How does a binder grip a surface that is greasy in the middle and charged around the rim? The site on this CheY-like chemotaxis protein from Catenuloplanes combines helices and loops, with leucine, isoleucine, proline and phenylalanine lying among glutamates, arginines and a lysine. A binder must cover the hydrocarbon without stranding the charges.

The target sequence is: MAHVIAAEDEPEIQQLLRLILERAGHTVIVVGDGAAVLAAVAEHRPDLVLLDLGLPHVGGLDLCRALRGDPATGALPIGVVSGQITPPFTAVYDAGATAVLVKPFTRAQLLELVDTLSAVPVAPSRPGSADQYA

The starting binder, a nanobody, is: QVQLQESGGGSVQAGGSLTLSCAASGYTDSIYLMGWFRQAPGKENEGVAAIMVLGGDTTYADSVKGRFTISRDNAKDTVYLRMNSLKPEDTAIYYCASASLDDDSDGDYDYWGQGTQVTVSS

The two are predicted to dock like this:
């Protein structure tokens, strides 16, 4: 079970994401505007975020960069879920995304994305772990 | 339960066009995704195109981009595959598939049609 923030501005897709993820036992907070995402992450402290790239006001790539640039969220797993991208997803990964799911997607593909993202450490859990990377 | 029926297959010369149809019937209220797959002789089943019933997003296999268009008629629970500039390598049995939120399947698509043959001659 993961606590998910999903940033998506299309109401029908918001409902689809909520329905699939909540039925699988996850908790989901939907944010419809890119300008609200960082505040929602800070308030709710999710296990992972799902970002559409075509969000109003603040785009998904800029959000990836902002999350990675903040020490409090720098290791937060980020899934990009978008219909406006094609391989190779270089710009998306360079901005800091952990994984990409292209719309349209199946229930199984969305759940697999969340399972994969839930396996990624949010931050080094111990000082010794952080020393291993230095 | 959902039933899917493909139509519109046939034979055409290279460079020609065909439009496939897939009509969904039965319990269709929770269908969220429909797509087209194909299987050529001696090859694995491959995805051709898909459309999200909610939101209308589409995707295509690289081999058909710019030549094929998937579309949907919401009022009829029907999707179409308009195939232009057909090549001999497009020869295959084409299958319609759908995914529903109410099904307990752990797979990508829950229901499949019987398939329709498309043959493109040189």
């Amino acid at each position: 079970m993961a606590h998910v923030i999903a940033a998506e501005d299309e109401p029908e897709i918001q409902q689809l994401l909520r329905l699939i993820l909540e039925r699988a036992g996850h908790t989901v907070i939907v944010v419809g505007d890119g300008a609200a995402v960082l505040a929602a992450v800070a308030e709710h402290r999710p296990d992972l975020v799902l970002l559409d790239l075509g969000l109003p006001h603040v785009g998904g790539l800029d959000l990836c960069r902002a999350l990675r640039g903040d020490p409090a969220t720098g290791a937060l797993p980020i899934g990009v879920v978008s219909g406006q991208i094609t391989p190779p997803f270089t710009a998306v990964y360079d901005a800091g995304a952990t994984a990409v799911l292209v719309k349209p997607f199946t229930r199984a593909q969305l759940l697999e994305l969340v399972d994969t993202l839930s396996a990624v450490p949010v931050a080094p859990s111990r000082p010794g772990s952080a020393d291993q990377y230095a | 339960q959902v039933q899917l029926q493909e139509s519109g297959g046939g034979s055409v010369q290279a460079g020609g066009s065909l439009t496939l149809s897939c009509a969904a019937s039965g319990y269709t209220d929770s269908i969220y995704l429909m797509g087209w797959f194909r299987q050529a002789p001696g090859k694995e089943n491959e995805g051709v195109a898909a459309i999200m019933v909610l939101g209308g997003d589409t995707t295509y296999a690289d081999s058909v981009k710019g030549r094929f268009t998937i579309s949907r008629d919401n009022a009829k629970d029907t999707v179409y595959l308009r195939m232009n500039s057909l090549k001999p390598e497009d020869t295959a049995i084409y299958y319609c598939a759908s995914a529903s939120l109410d099904d307990d399947s752990d797979g990508d698509y829950d229901y499949w049609g019987q398939g329709t043959q498309v043959t493109v001659s040189s």

Residues are numbered sequentially along each chain, not by an antibody scheme. All structures and binding effects here are computed, and none has been measured. Each round is built on, and compared with, the best design so far, and swaps always refer to the binder.

What happens with M52→F in CDR2 and D104→Y in CDR3? The methionine lies against target L16, P104 and F105, while the aspartate only grazes target R107.

Prediction: The pair is favored by the calculation and carried forward. F52 additionally reaches target I13 and K103, and Y104 rests on target R23 and R107, while nearby hydrogen bonds rearrange. Both rings plausibly cover more surface, but neither can take sole credit.

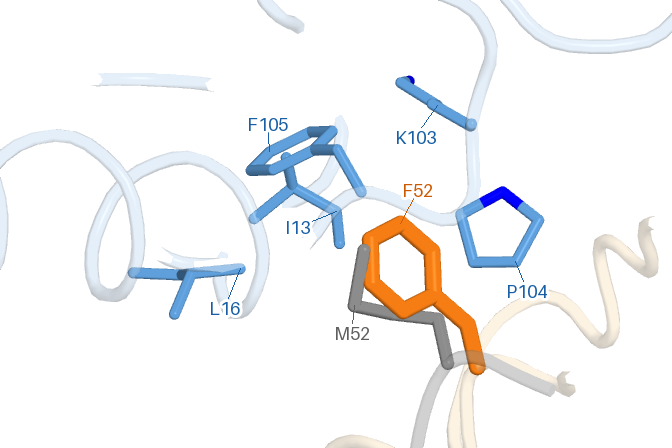
M52→F beside target I13, L16, K103, P104 and F105, with the old side chain gray, the new one orange and target residues blue. Each close-up shows one of several predicted models, with close polar atoms joined by dashes; a bond that most other predictions lack is treated as absent in the text.

What about L54→R, where a CDR2 leucine leans on target E12?

Prediction: The swap is predicted to be beneficial and stays. R54 also leans on E12. A positive charge probably suits this acidic neighbor, although no salt bridge appears at this stage.

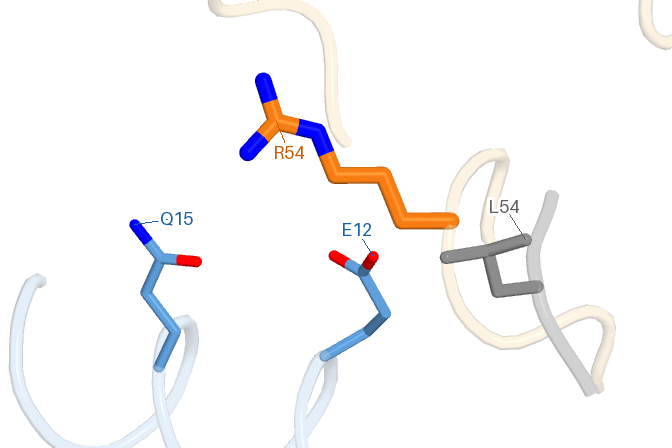
L54→R with target E12 and Q15.

How do G107→H and D110→S fare in CDR3? The glycine brushes target R107, and the aspartate forms a salt bridge with it.

Prediction: The pair is predicted to be neutral and is not adopted. Neither new residue holds a steady contact, suggesting that this salt bridge is dispensable.

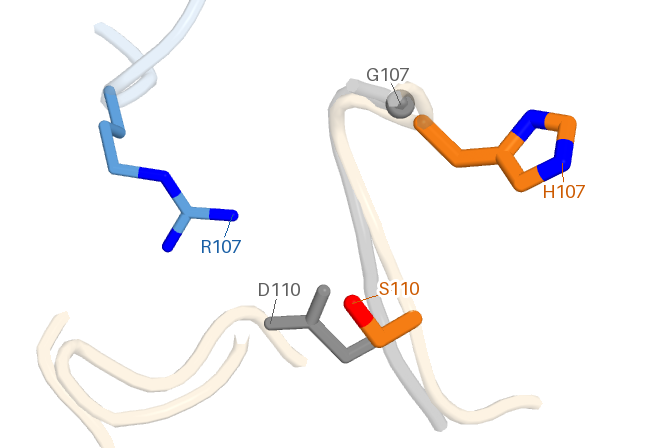
G107→H and D110→S with target R107.

What follows from F52→M with D108→E? The ring touches target I13, L16 and K103 through F105, and the CDR3 aspartate hydrogen-bonds to target T106.

Prediction: The combination is disfavored by the calculation and dropped. M52 misses K103, and the longer E108 touches T106 without the hydrogen bond. Either loss could be responsible.

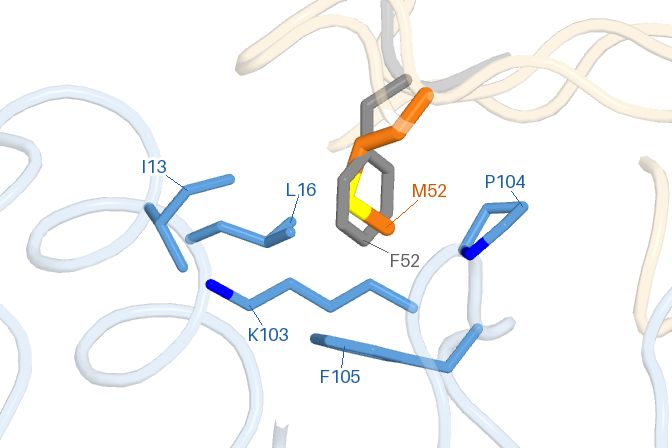
F52→M with target I13, L16, K103, P104 and F105.

Suppose we make R54→A and S105→A? The arginine contacts target E12, and the CDR3 serine's backbone hydrogen-bonds to target R107.

Prediction: The pair is predicted to be tolerated, with no gain, so the best design so far stands. A54 still meets E12, while A105 only skims R107. The charge at 54 therefore seems optional, and the earlier gain may owe something to removing leucine.

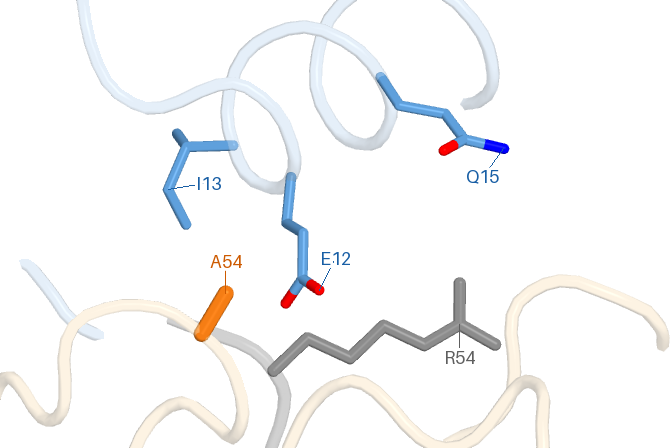
R54→A with target E12, I13 and Q15.

What does Y32→R do in CDR1? The tyrosine sits on target L16 and hydrogen-bonds to the backbone of target R107.

Prediction: It is predicted to be severely damaging and is discarded. The binder adopts a different pose, in which R32 has no steady partner. A cation is probably ill-suited to a spot between a leucine and an arginine.

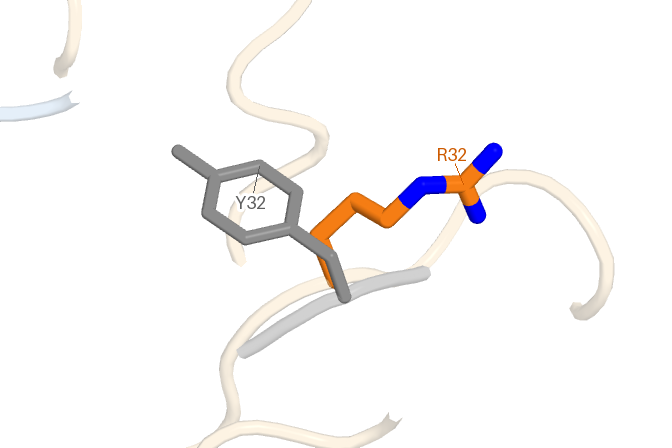
Y32→R, with the old binder laid onto the new pose and no target residue close enough to be drawn.

And F52→L alone, exchanging the ring that spans target I13, L16 and K103 through F105 for another hydrophobic group?

Prediction: The calculation strongly disfavors it, and F52 remains. Leucine keeps only L16 and P104. Hydrophobicity apparently is not enough without the ring's breadth.

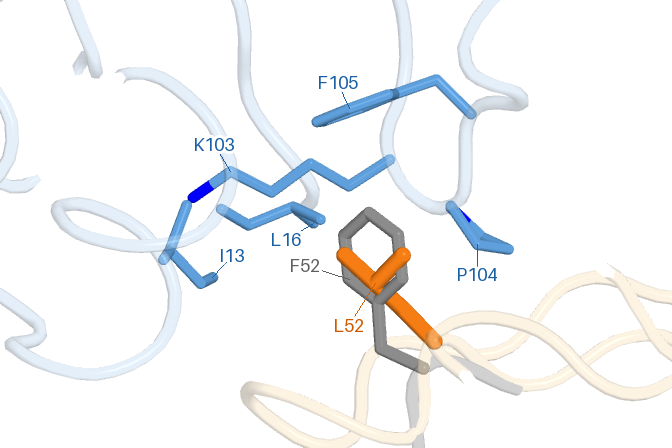
F52→L with target I13, L16, K103, P104 and F105.

What if F52→M comes with D57→S? The ring covers that same patch, and the CDR2 aspartate lies against target K103.

Prediction: This pair is predicted to be highly deleterious and is set aside. M52 loses I13 and K103, while S57 touches K103 and P104. Removing a negative charge beside the lysine may compound the thinner packing.

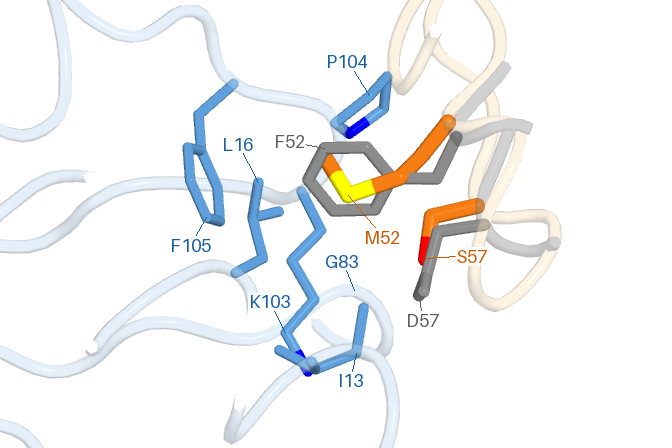
F52→M and D57→S with target I13, L16, G83, K103, P104 and F105.

How about L33→W with F52→R? The CDR1 leucine rests on target P104 and T106, and the phenylalanine shares P104 with it.

Prediction: The pair is heavily disfavored by the calculation and rejected. No reliable pose emerges, so contacts cannot explain the result. Crowding by tryptophan and charge on a greasy patch are both possible causes.

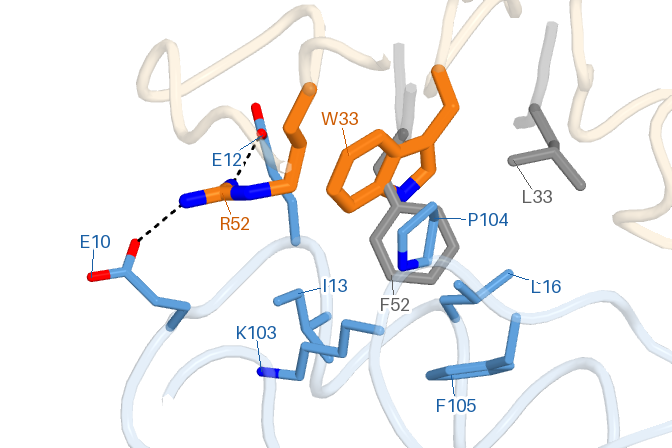
L33→W and F52→R with target E10, E12, I13, L16, K103, P104 and F105.

What does Y32→K make of the tyrosine's place on target L16 and the R107 backbone?

Prediction: The swap is predicted to be very damaging, so Y32 stays. The calculation cannot place the binder with confidence. As with arginine, trading the ring for a flexible cation is the likely problem.

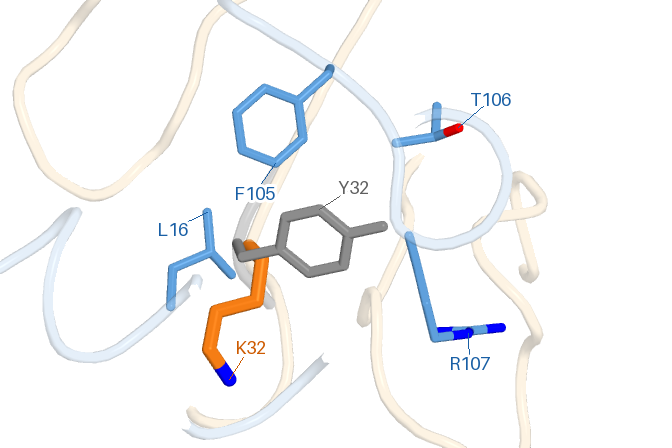
Y32→K, laid onto the earlier design's pose, with target L16, F105, T106 and R107.

What comes of F52→M with L101→G? Alongside the ring's contacts, the CDR3 leucine packs against target L16 and I20, and its backbone hydrogen-bonds to target R23.

Prediction: The effect is predicted to be sharply deleterious, and neither swap is kept. M52 loses I13 and L16, and G101 scarcely reaches L16 and L19. Together they probably leave the helix poorly covered.

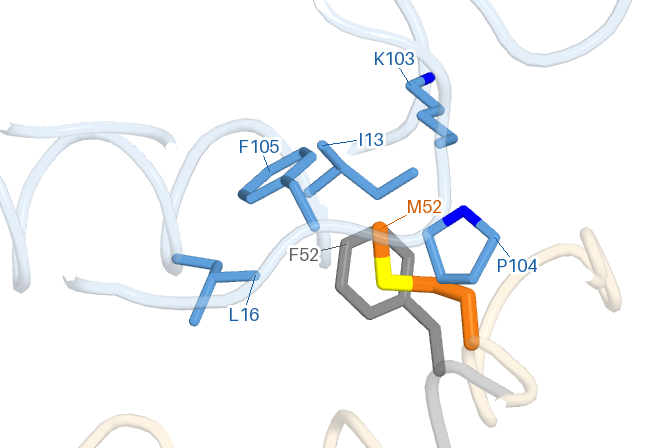
F52→M with target I13, L16, K103, P104 and F105.

What about L101→F, at that same position over target L16 and I20?

Prediction: It is predicted to be advantageous and joins the best design so far. F101 spreads across target E12, Q15, L16 and L19, giving up I20 and the R23 hydrogen bond. A broad ring seems to suit this helical face.

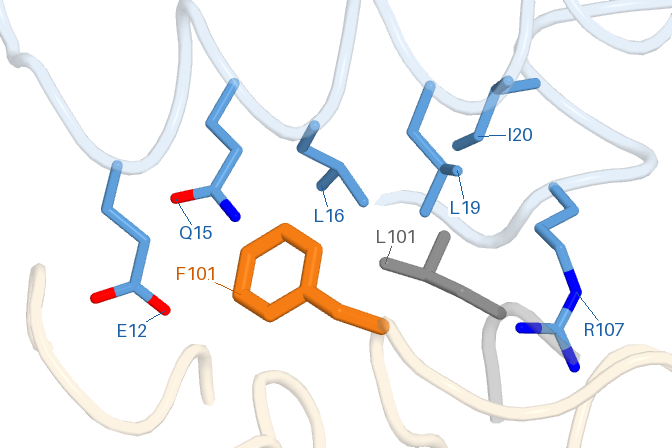
L101→F with target E12, Q15, L16, L19, I20 and R107.

Does D103→V matter, when this CDR3 aspartate only grazes target R107?

Prediction: It is strongly disfavored by the calculation and left behind. Valine also just grazes R107, but the pose shifts, and binder Y32, G107 and D108 lose hydrogen bonds to target R107 and A108. The effect looks indirect, perhaps acting through the shape of this version of the loop.

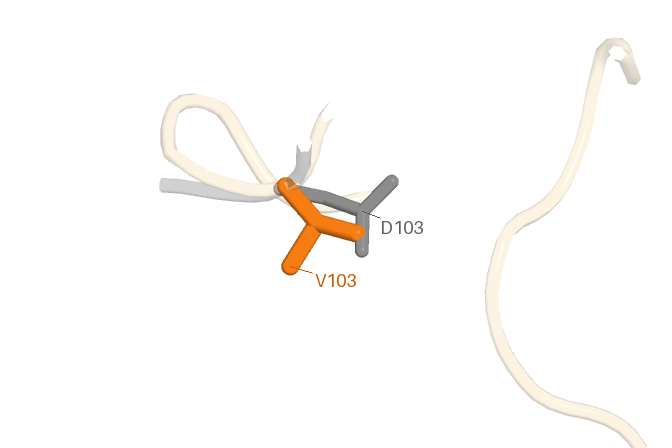
D103→V, with the old binder laid onto the new pose and no target residue close enough to be drawn.

What happens with G55→T, Y104→D and G107→E together? G55 in CDR2 has no steady contact, Y104 rests on target R23, and the G107 backbone hydrogen-bonds to target R107.

Prediction: The trio is predicted to be beneficial and is carried forward. T55 reaches target I13, the D104 backbone bonds to R23, and E107 keeps the backbone bond to R107, though binder Y32 loses its bond there. Extra packing and acids near the arginines may both help, but their shares cannot be separated.

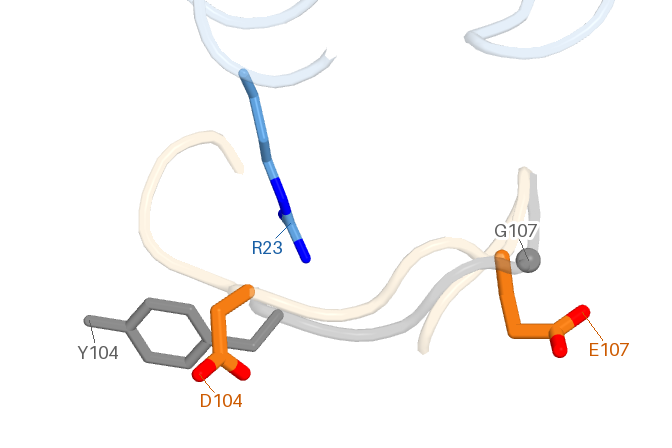
Y104→D and G107→E with target R23.

How does D103→V fare in this setting, where the aspartate's backbone hydrogen-bonds to target R23?

Prediction: Here it is predicted to be neutral, and D103 is retained. The V103 backbone bonds to target R23 and R107. Perhaps the added acids now make this aspartate dispensable, showing how a swap can depend on its neighbors.

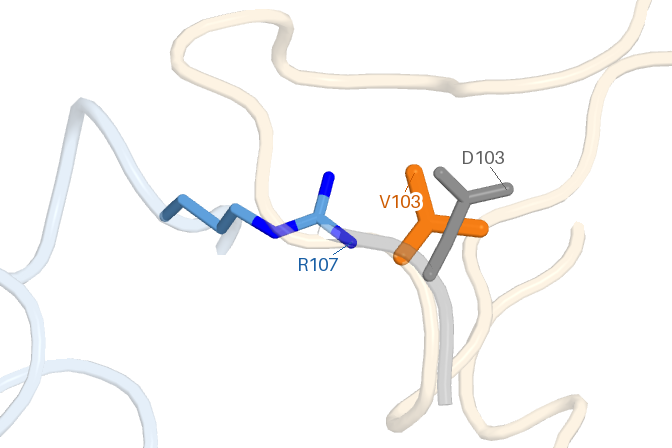
D103→V with target R107.

The best design overall carries M52→F, L54→R, G55→T, L101→F and G107→E, with position 104 back to aspartate. It is predicted to be far better than the start, with a confidently modelled interface.

Its sequence is: QVQLQESGGGSVQAGGSLTLSCAASGYTDSIYLMGWFRQAPGKENEGVAAIFVRTGDTTYADSVKGRFTISRDNAKDTVYLRMNSLKPEDTAIYYCASASFDDDSDEDYDYWGQGTQVTVSS

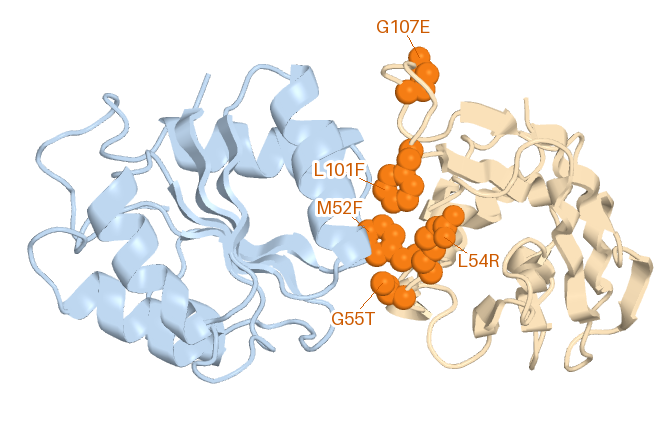
The whole final complex, with the target pale blue, the binder pale orange and side chains that differ from the start as orange spheres.

What, then, does this target want? The predictions favor aromatic rings around target L16: binder Y32, F52 bridging I13 and the K103–F105 loop, and F101 along Q15 and L19. Binder L33 and T59 cover target P104, though neither is tested alone.

At the rim, they favor an acidic CDR3 facing target R23 and R107. Many of its hydrogen bonds use the backbone, while binder D106 forms a salt bridge with R23 and D108 bonds to target T106. Binder R54 ends up salt-bridged to target E12, although alanine appears acceptable there.

The predictions argue against cations at binder position 32, smaller side chains at 52, and assuming that a lightly touching residue such as D103 is always free to change.